Designing a nanobody against ESX-1 secretion-associated protein

A histidine, able both to hydrogen-bond and to offer a flat ring for packing, projects from a helix of the target, an ESX-1 secretion-associated protein from Actinomycetes.

Target sequence: MSLTLTDQDKSTLRTAAYGAVSLLAAATDSPHRVATQGSIALASATGPIGHVLAAKSGDINLYGKTVAELADQVLPALTASVALLGPDADDFRTTIQVAIEAATQGQDSPVLAEMSRKITAALS

Starting nanobody: QVQLVESGGGLVQPGGSLRLSCVDSRSSSSLDFRNWYRQAPGKERELVAALIGNSIPYYADSVKGRFTISRDNAKNTVYLQMRDLKPEDTAVYYCNLLNLLGPRDSPWGQGTQVTVSS

The predicted pose of the binder on its target:
């Protein structure tokens, strides 16, 4: 367990978090609203994880031309983030769950619900 | 403040084609959502197409199969290729940018007028 995150650790956390919002947006008929609400929730997070996620950095490189390809990058990054945080992972899980709730609020889509479930499962 | 410049509109007959352009002089990011909206007189602005994470296209049902969104990274330009245009596509078309790291829509520009008349 480390009290200090490396630059690579921070990159993994940012990739996982903003990737999850991008993945939700790609799975919906309201991509701009999902992206807006989700990213605002991430940017509003407080504490040590919130500061990592709010930092402006060019270290995030999401790729994939389909939802499936994006998921193949993002879901493992979420799991890796939980593993690298170890006992500190609950703040990260809560932050992502708040962002999912914000992004999906007011929408009733089976595809979006299934993607939310996959993101939640990757955090376990 | 990022300013996006739309161009390429015009008057076309039904069934015609136009290609709209949106130039942004800043480097693009994989966290950019580049969007095309349109607004017809007396109607609210509606999302028409988006390039999600600069990679994954989205299309509103009303344009699916007729419009194609794409990006030329070397020119920092997003295109909306419109085919099989219909009178109901008549509107002012706007592009905008949403970046997830600082979720802030770009200011709306003047837009570009597309008129489809029989």
């Amino acid at each position: 367990m480390s009290l200090t995150l490396t630059d690579q650790d921070k990159s993994t956390l940012r990739t996982a978090a903003y990737g999850a919002v991008s993945l939700l947006a790609a799975a919906t008929d309201s991509p701009h609203r999902v992206a807006t609400q989700g990213s605002i929730a991430l940017a509003s997070a407080t504490g040590p994880i919130g500061h990592v996620l709010a930092a402006k950095s060019g270290d995030i490189n999401l790729y994939g031309k389909t939802v499936a390809e994006l998921a193949d990058q993002v879901l493992p990054a979420l799991t890796a983030s939980v593993a690298l945080l170890g006992p500190d992972a609950d703040d990260f899980r809560t932050t992502i769950q708040v962002a999912i709730e914000a992004a999906t609020q007011g929408q009733d889509s089976p595809v979006l619900a299934e993607m939310s479930r996959k993101i939640t499962a990757a955090l376990s | 403040q990022v300013q996006l410049v739309e161009s390429g509109g015009g008057l076309v007959q039904p069934g015609g084609s136009l290609r709209l352009s949106c130039v942004d002089s800043r480097s693009s990011s994989s966290l950019d959502f580049r969007n095309w909206y349109r607004q017809a007189p007396g109607k609210e602005r509606e999302l028409v197409a988006a390039l999600i994470g600069n990679s994954i296209p989205y299309y509103a049902d009303s344009v699916k199969g007729r419009f194609t969104i794409s990006r030329d990274n070397a020119k920092n330009t997003v295109y909306l290729q419109m085919r099989d245009l219909k009178p109901e596509d008549t509107a002012v078309y706007y592009c905008n940018l949403l970046n997830l790291l600082g979720p802030r829509d770009s200011p709306w520009g003047q837009g570009t007028q597309v008129t489809v008349s029989s």

All structures and binding outcomes here come from computer predictions, not measurements. Numbering is sequential along each chain, not an antibody scheme.

That histidine, target H32, initially meets binder L98 and D105 in CDR3. Binder L31, L100 and L101 gather around target Y18, while binder S30 and I56 reach the target's I60–T66 loop. Each variant changes the nanobody and is compared with the baseline, the best design so far.

1. Q: What does I52L/L101Y do? A: The predicted effect is strongly negative. In the baseline, I52 in CDR2 rests against target A25, A26 and P31, and L101 in CDR3 against target Y18. The variant cannot be placed reliably on the target. Altered branching or the larger ring may spoil the fit, but their effects cannot be separated.

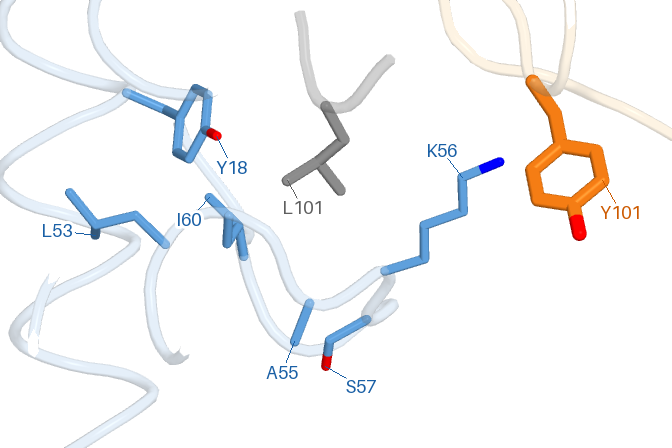
L101Y is overlaid on the earlier pose, with the old side chain gray, the new one orange and target residues, including Y18, K56 and I60, blue. Dashes in these pictures mark polar contacts in a single prediction; the text follows the consensus of the predictions, so the two can differ.

2. Q: How does R34H/N54G fare? A: It comes out ahead in the prediction and becomes the baseline. Neither position, in CDR1 and CDR2 respectively, touches the target consistently before or after, so the benefit is probably indirect. Binder L100 gains target V21, and binder R104 hydrogen-bonds to the target S39 backbone and replaces binder P103 against target I40. Binder I52 loses target A25.

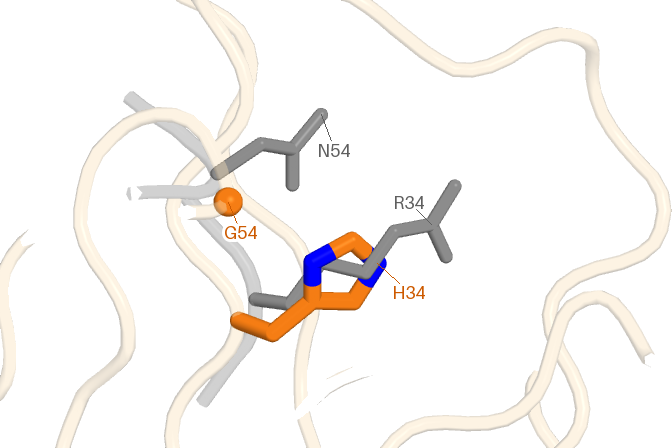
N54G and R34H are shown, with no target residue near enough to draw.

3. Q: What follows from G53N/S55R in CDR2? A: This variant is expected to be a stronger binder and is carried forward. Where glycine had no lasting contact, N53 hydrogen-bonds to target S22 and lies against target L62. S55 only grazed target G64 and K65, whereas R55 runs along target Y63, G64 and K65 and hydrogen-bonds to the target L62 backbone. Both longer polar side chains reach new partners, so either could supply the gain.

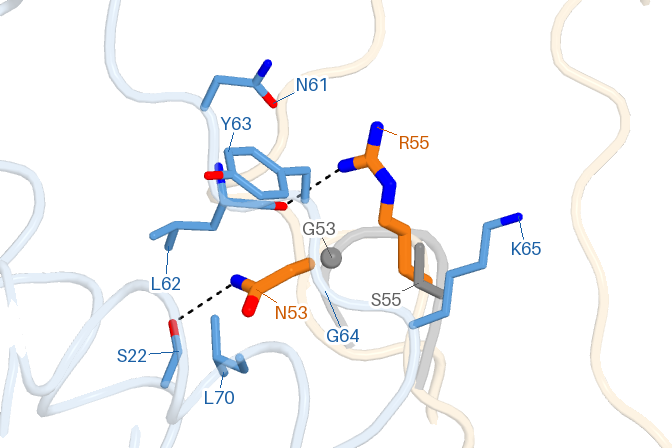
S55R and G53N appear with target S22, L62, Y63, G64 and K65.

4. Q: Does L31F/R55W help or hurt? A: It is expected to hurt badly. In CDR1, L31 touches target I60, and F31 adds target Y18 and L62. W55, however, keeps only target K65, giving up arginine's backbone hydrogen bond, and binder S30, N53 and I56 also lose loop contacts. A looser hold on that loop may outweigh the added packing.

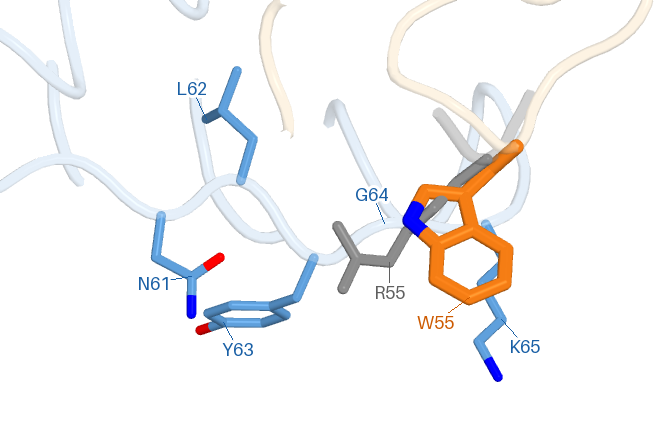
R55W is shown beside target N61 through K65.

5. Q: What about R55M/L100Y? A: It falls far behind in the prediction, with no dependable binding arrangement. Methionine cannot donate R55's hydrogen bond to target L62, and tyrosine may be too bulky for L100's place among target Y18, A35 and S39. Either could be responsible.

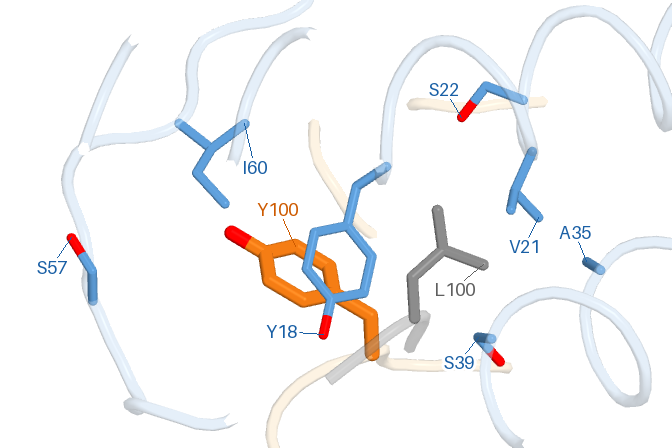
L100Y is overlaid on the earlier pose near target Y18, V21, A35 and S39.

6. Q: How does S30T/I56L compare? A: A much weaker binder is expected. S30 in CDR1 hydrogen-bonds to the backbone of target I60 and L62, while I56 in CDR2 nestles against target G64 through V67 and L70. Neither replacement holds a contact, and the nanobody shifts on the target. Both substitutions conserve chemistry but change branching, suggesting that shape matters along this loop.

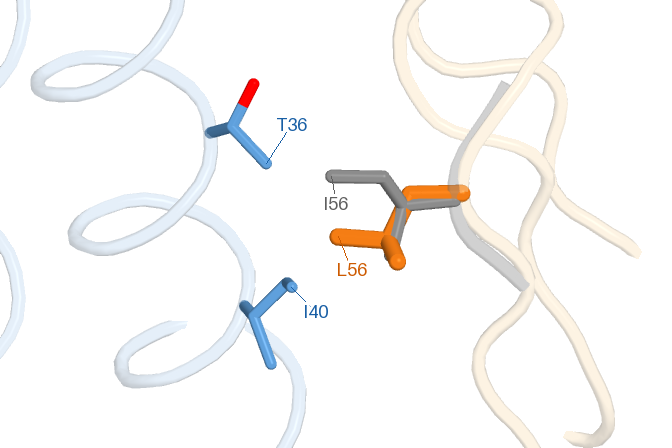
I56L is shown near target T36 and I40, with the old binder overlaid on the new pose.

7. Q: What does P57T do in CDR2? A: It is predicted to be highly deleterious. P57 merely brushes target K65, yet with threonine no trustworthy complex emerges. The contacts do not explain this; proline's rigid ring may hold CDR2 in shape.

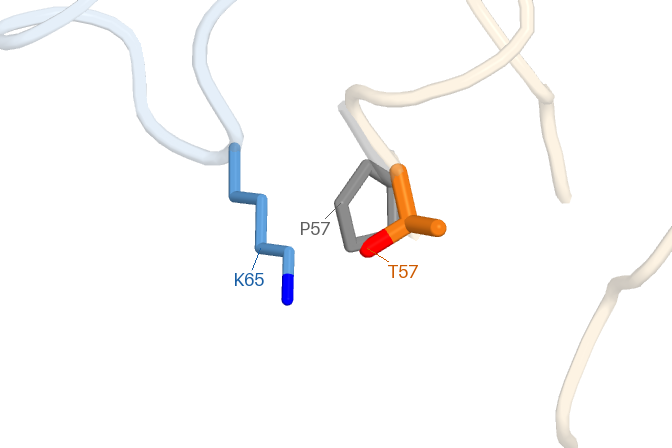
P57T appears beside target K65.

8. Q: What is the effect of N96Q/G102T in CDR3? A: The pair is predicted to be neutral and is not kept. The longer Q96 turns a faint contact with target H32 into a hydrogen bond with packing, while T102, like glycine, skims target K56. Binder P103 gains target S39 and I40, but binder R104 loses its hydrogen bonds to target S39. Gains and losses may cancel.

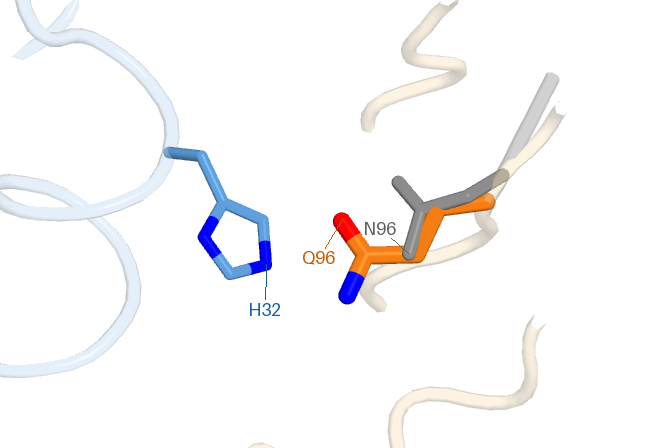
N96Q is shown with target H32.

9. Q: And G102D? A: The predicted effect is positive, making this the baseline. G102 lightly touched target K56, and D102 has no steady partner, so direct contact does not explain the gain. Binder L31, F33 and N35 pick up target Y18, S22 and H32 respectively, while binder R104 releases target S39. Aspartate may act through its charge or by reshaping CDR3.

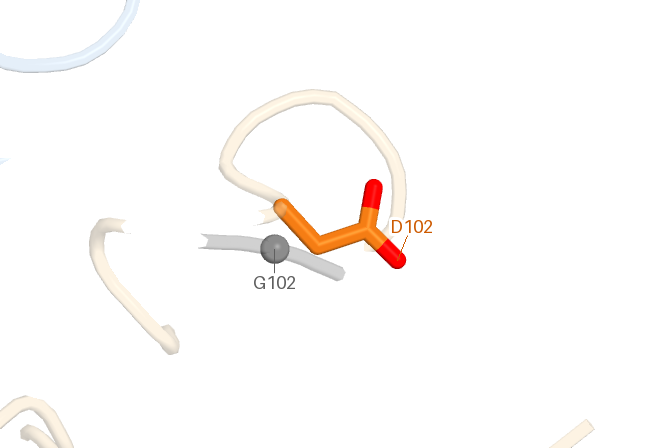
G102D is shown, with no target residue within drawing distance.

10. Q: How does L100I fare in CDR3? A: It comes out far behind in the prediction. L100 fits among target Y18, V21, A35 and S39. Isoleucine retains packing only with target Y18, although its backbone hydrogen-bonds to target S39, and binder framework residue Y37 loses its hydrogen bond to target H32. Branching nearer the backbone probably fills this space between helices less well, and new contacts elsewhere do not compensate.

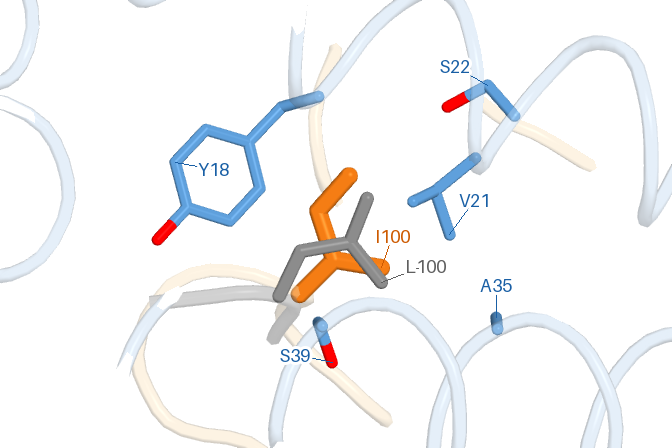
L100I sits among target Y18, V21, S22, A35 and S39.

11. Q: What does L31I do in CDR1? A: Predicted binding is essentially unchanged, and the baseline keeps leucine. I31 maintains the contact with target I60 but drops target Y18, which suggests that touching the tyrosine from this position is dispensable.

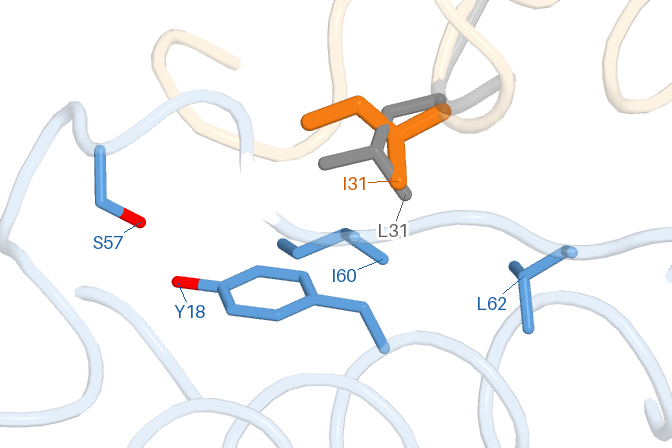
L31I appears with target Y18, S57, I60 and L62.

12. Q: Does N35D help or hurt? A: It is expected to hurt. N35 in CDR1 leans on target H32, and aspartate adds a hydrogen bond to that contact. Binder Y37, however, loses both its hydrogen bond and its packing with the same histidine. Trading tyrosine for a charged partner that is costly to strip of water may be a poor exchange.

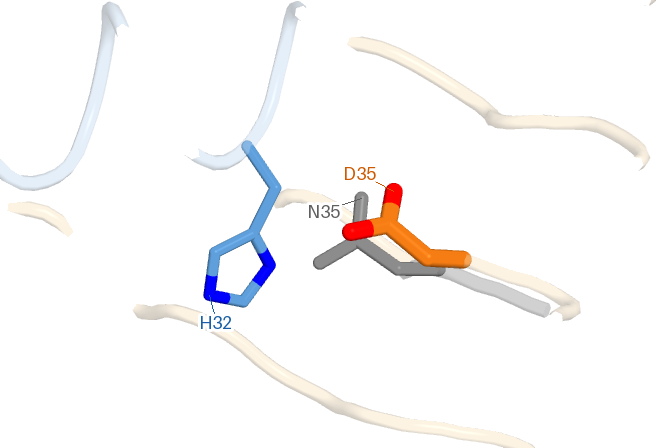
N35D is shown next to target H32.

13. Q: What follows from S30L/N96S? A: This variant is expected to be a far weaker binder. Lacking a hydroxyl, L30 forfeits the hydrogen bonds to the target I60 and L62 backbone and touches only target N61. N96 hydrogen-bonds to target H32 in this baseline, but the shorter serine hardly reaches it. Either polar loss could account for the drop.

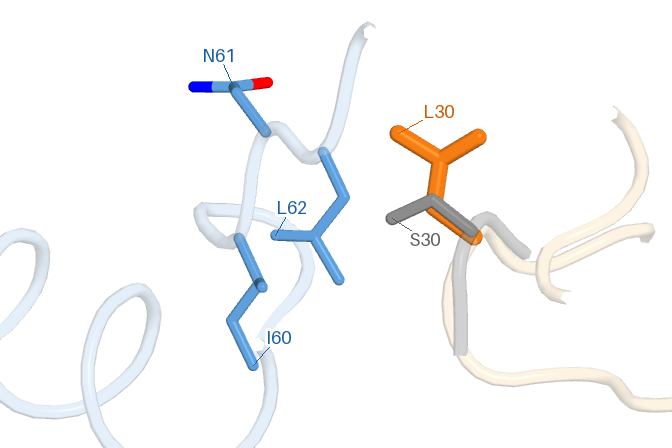
S30L lies beside target I60, N61 and L62.

14. Q: How does L31F/R55Y compare? A: Its predicted effect is negative. F31 adds target L62 to leucine's contacts with target Y18 and I60. Baseline R55 now lies against target Y63 and G64, near the like charge of target K65; Y55 contacts target Y63 and K65 instead. Neither removing that charge nor a new salt bridge from binder D102 to target K56 is enough. Both aromatic substitutions at binder position 55 come with L31F, so the cause is unresolved.

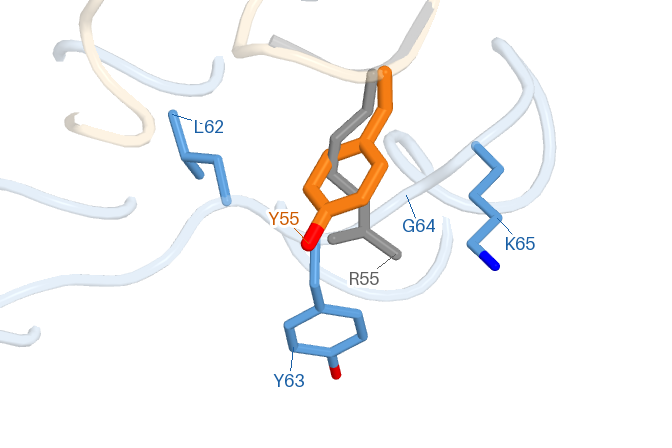
R55Y appears with target L62, Y63, G64 and K65.

15. Q: What about I56L/L98S? A: The pair is predicted to be severely deleterious. L56 keeps target K65, T66 and L70 and trades target G64 for A26 and V67. In CDR3, L98 covers target H32, A35 and T36, whereas serine scarcely meets the histidine, which binder Y37 also loses. Lost hydrophobic cover is a plausible cause, though I56L may contribute.

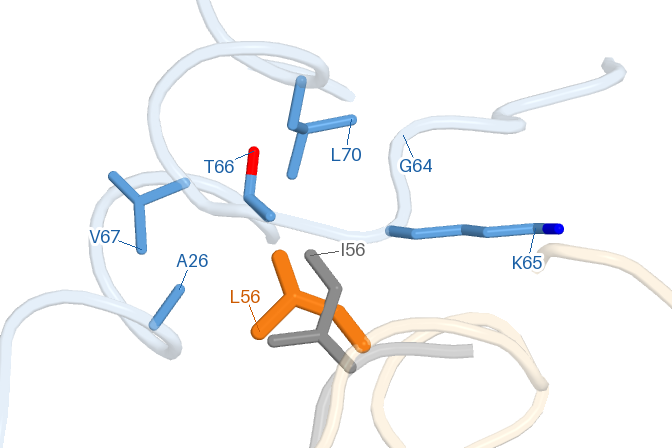
I56L is shown among target A26, G64, K65, T66, V67 and L70.

The best design is variant 9, carrying R34H/G53N/N54G/S55R/G102D. It comes out far ahead of the start in the prediction, with a confidently modelled interface.

Final nanobody: QVQLVESGGGLVQPGGSLRLSCVDSRSSSSLDFHNWYRQAPGKERELVAALINGRIPYYADSVKGRFTISRDNAKNTVYLQMRDLKPEDTAVYYCNLLNLLDPRDSPWGQGTQVTVSS

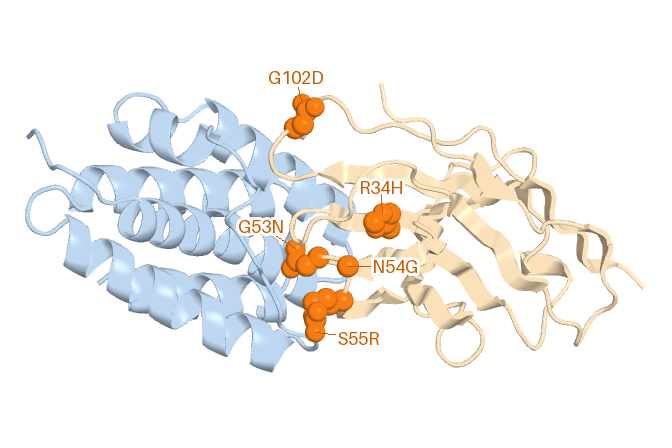
The final complex has the target in pale blue and the binder in pale orange, with side chains that differ from the start as orange spheres.

Along the target's I60–T66 loop, the predictions favor a small hydroxyl at binder S30 for backbone hydrogen bonds, isoleucine at binder position 56, and the polar binder pair N53 and R55, with the asparagine also reaching target S22. On the helices, they favor leucine at binder position 100 and probably 98, and uncharged polar partners for target H32: binder N35, Y37 and N96. Binder F33 adds aromatic packing, while binder L47, I52 and Y58 cover target P31.

Positions with little direct contact matter too: the predictions favor binder P57, D102 and the H34/G54 pair. Binder position 31 tolerates isoleucine. The substitutions to avoid are P57T, L100I and N35D and, less certainly because they appear only in pairs, replacements at binder S30, I52, R55, I56, L98 and L101, along with L31F. An added hydrogen bond does not assure better predicted binding when existing contacts are lost with it.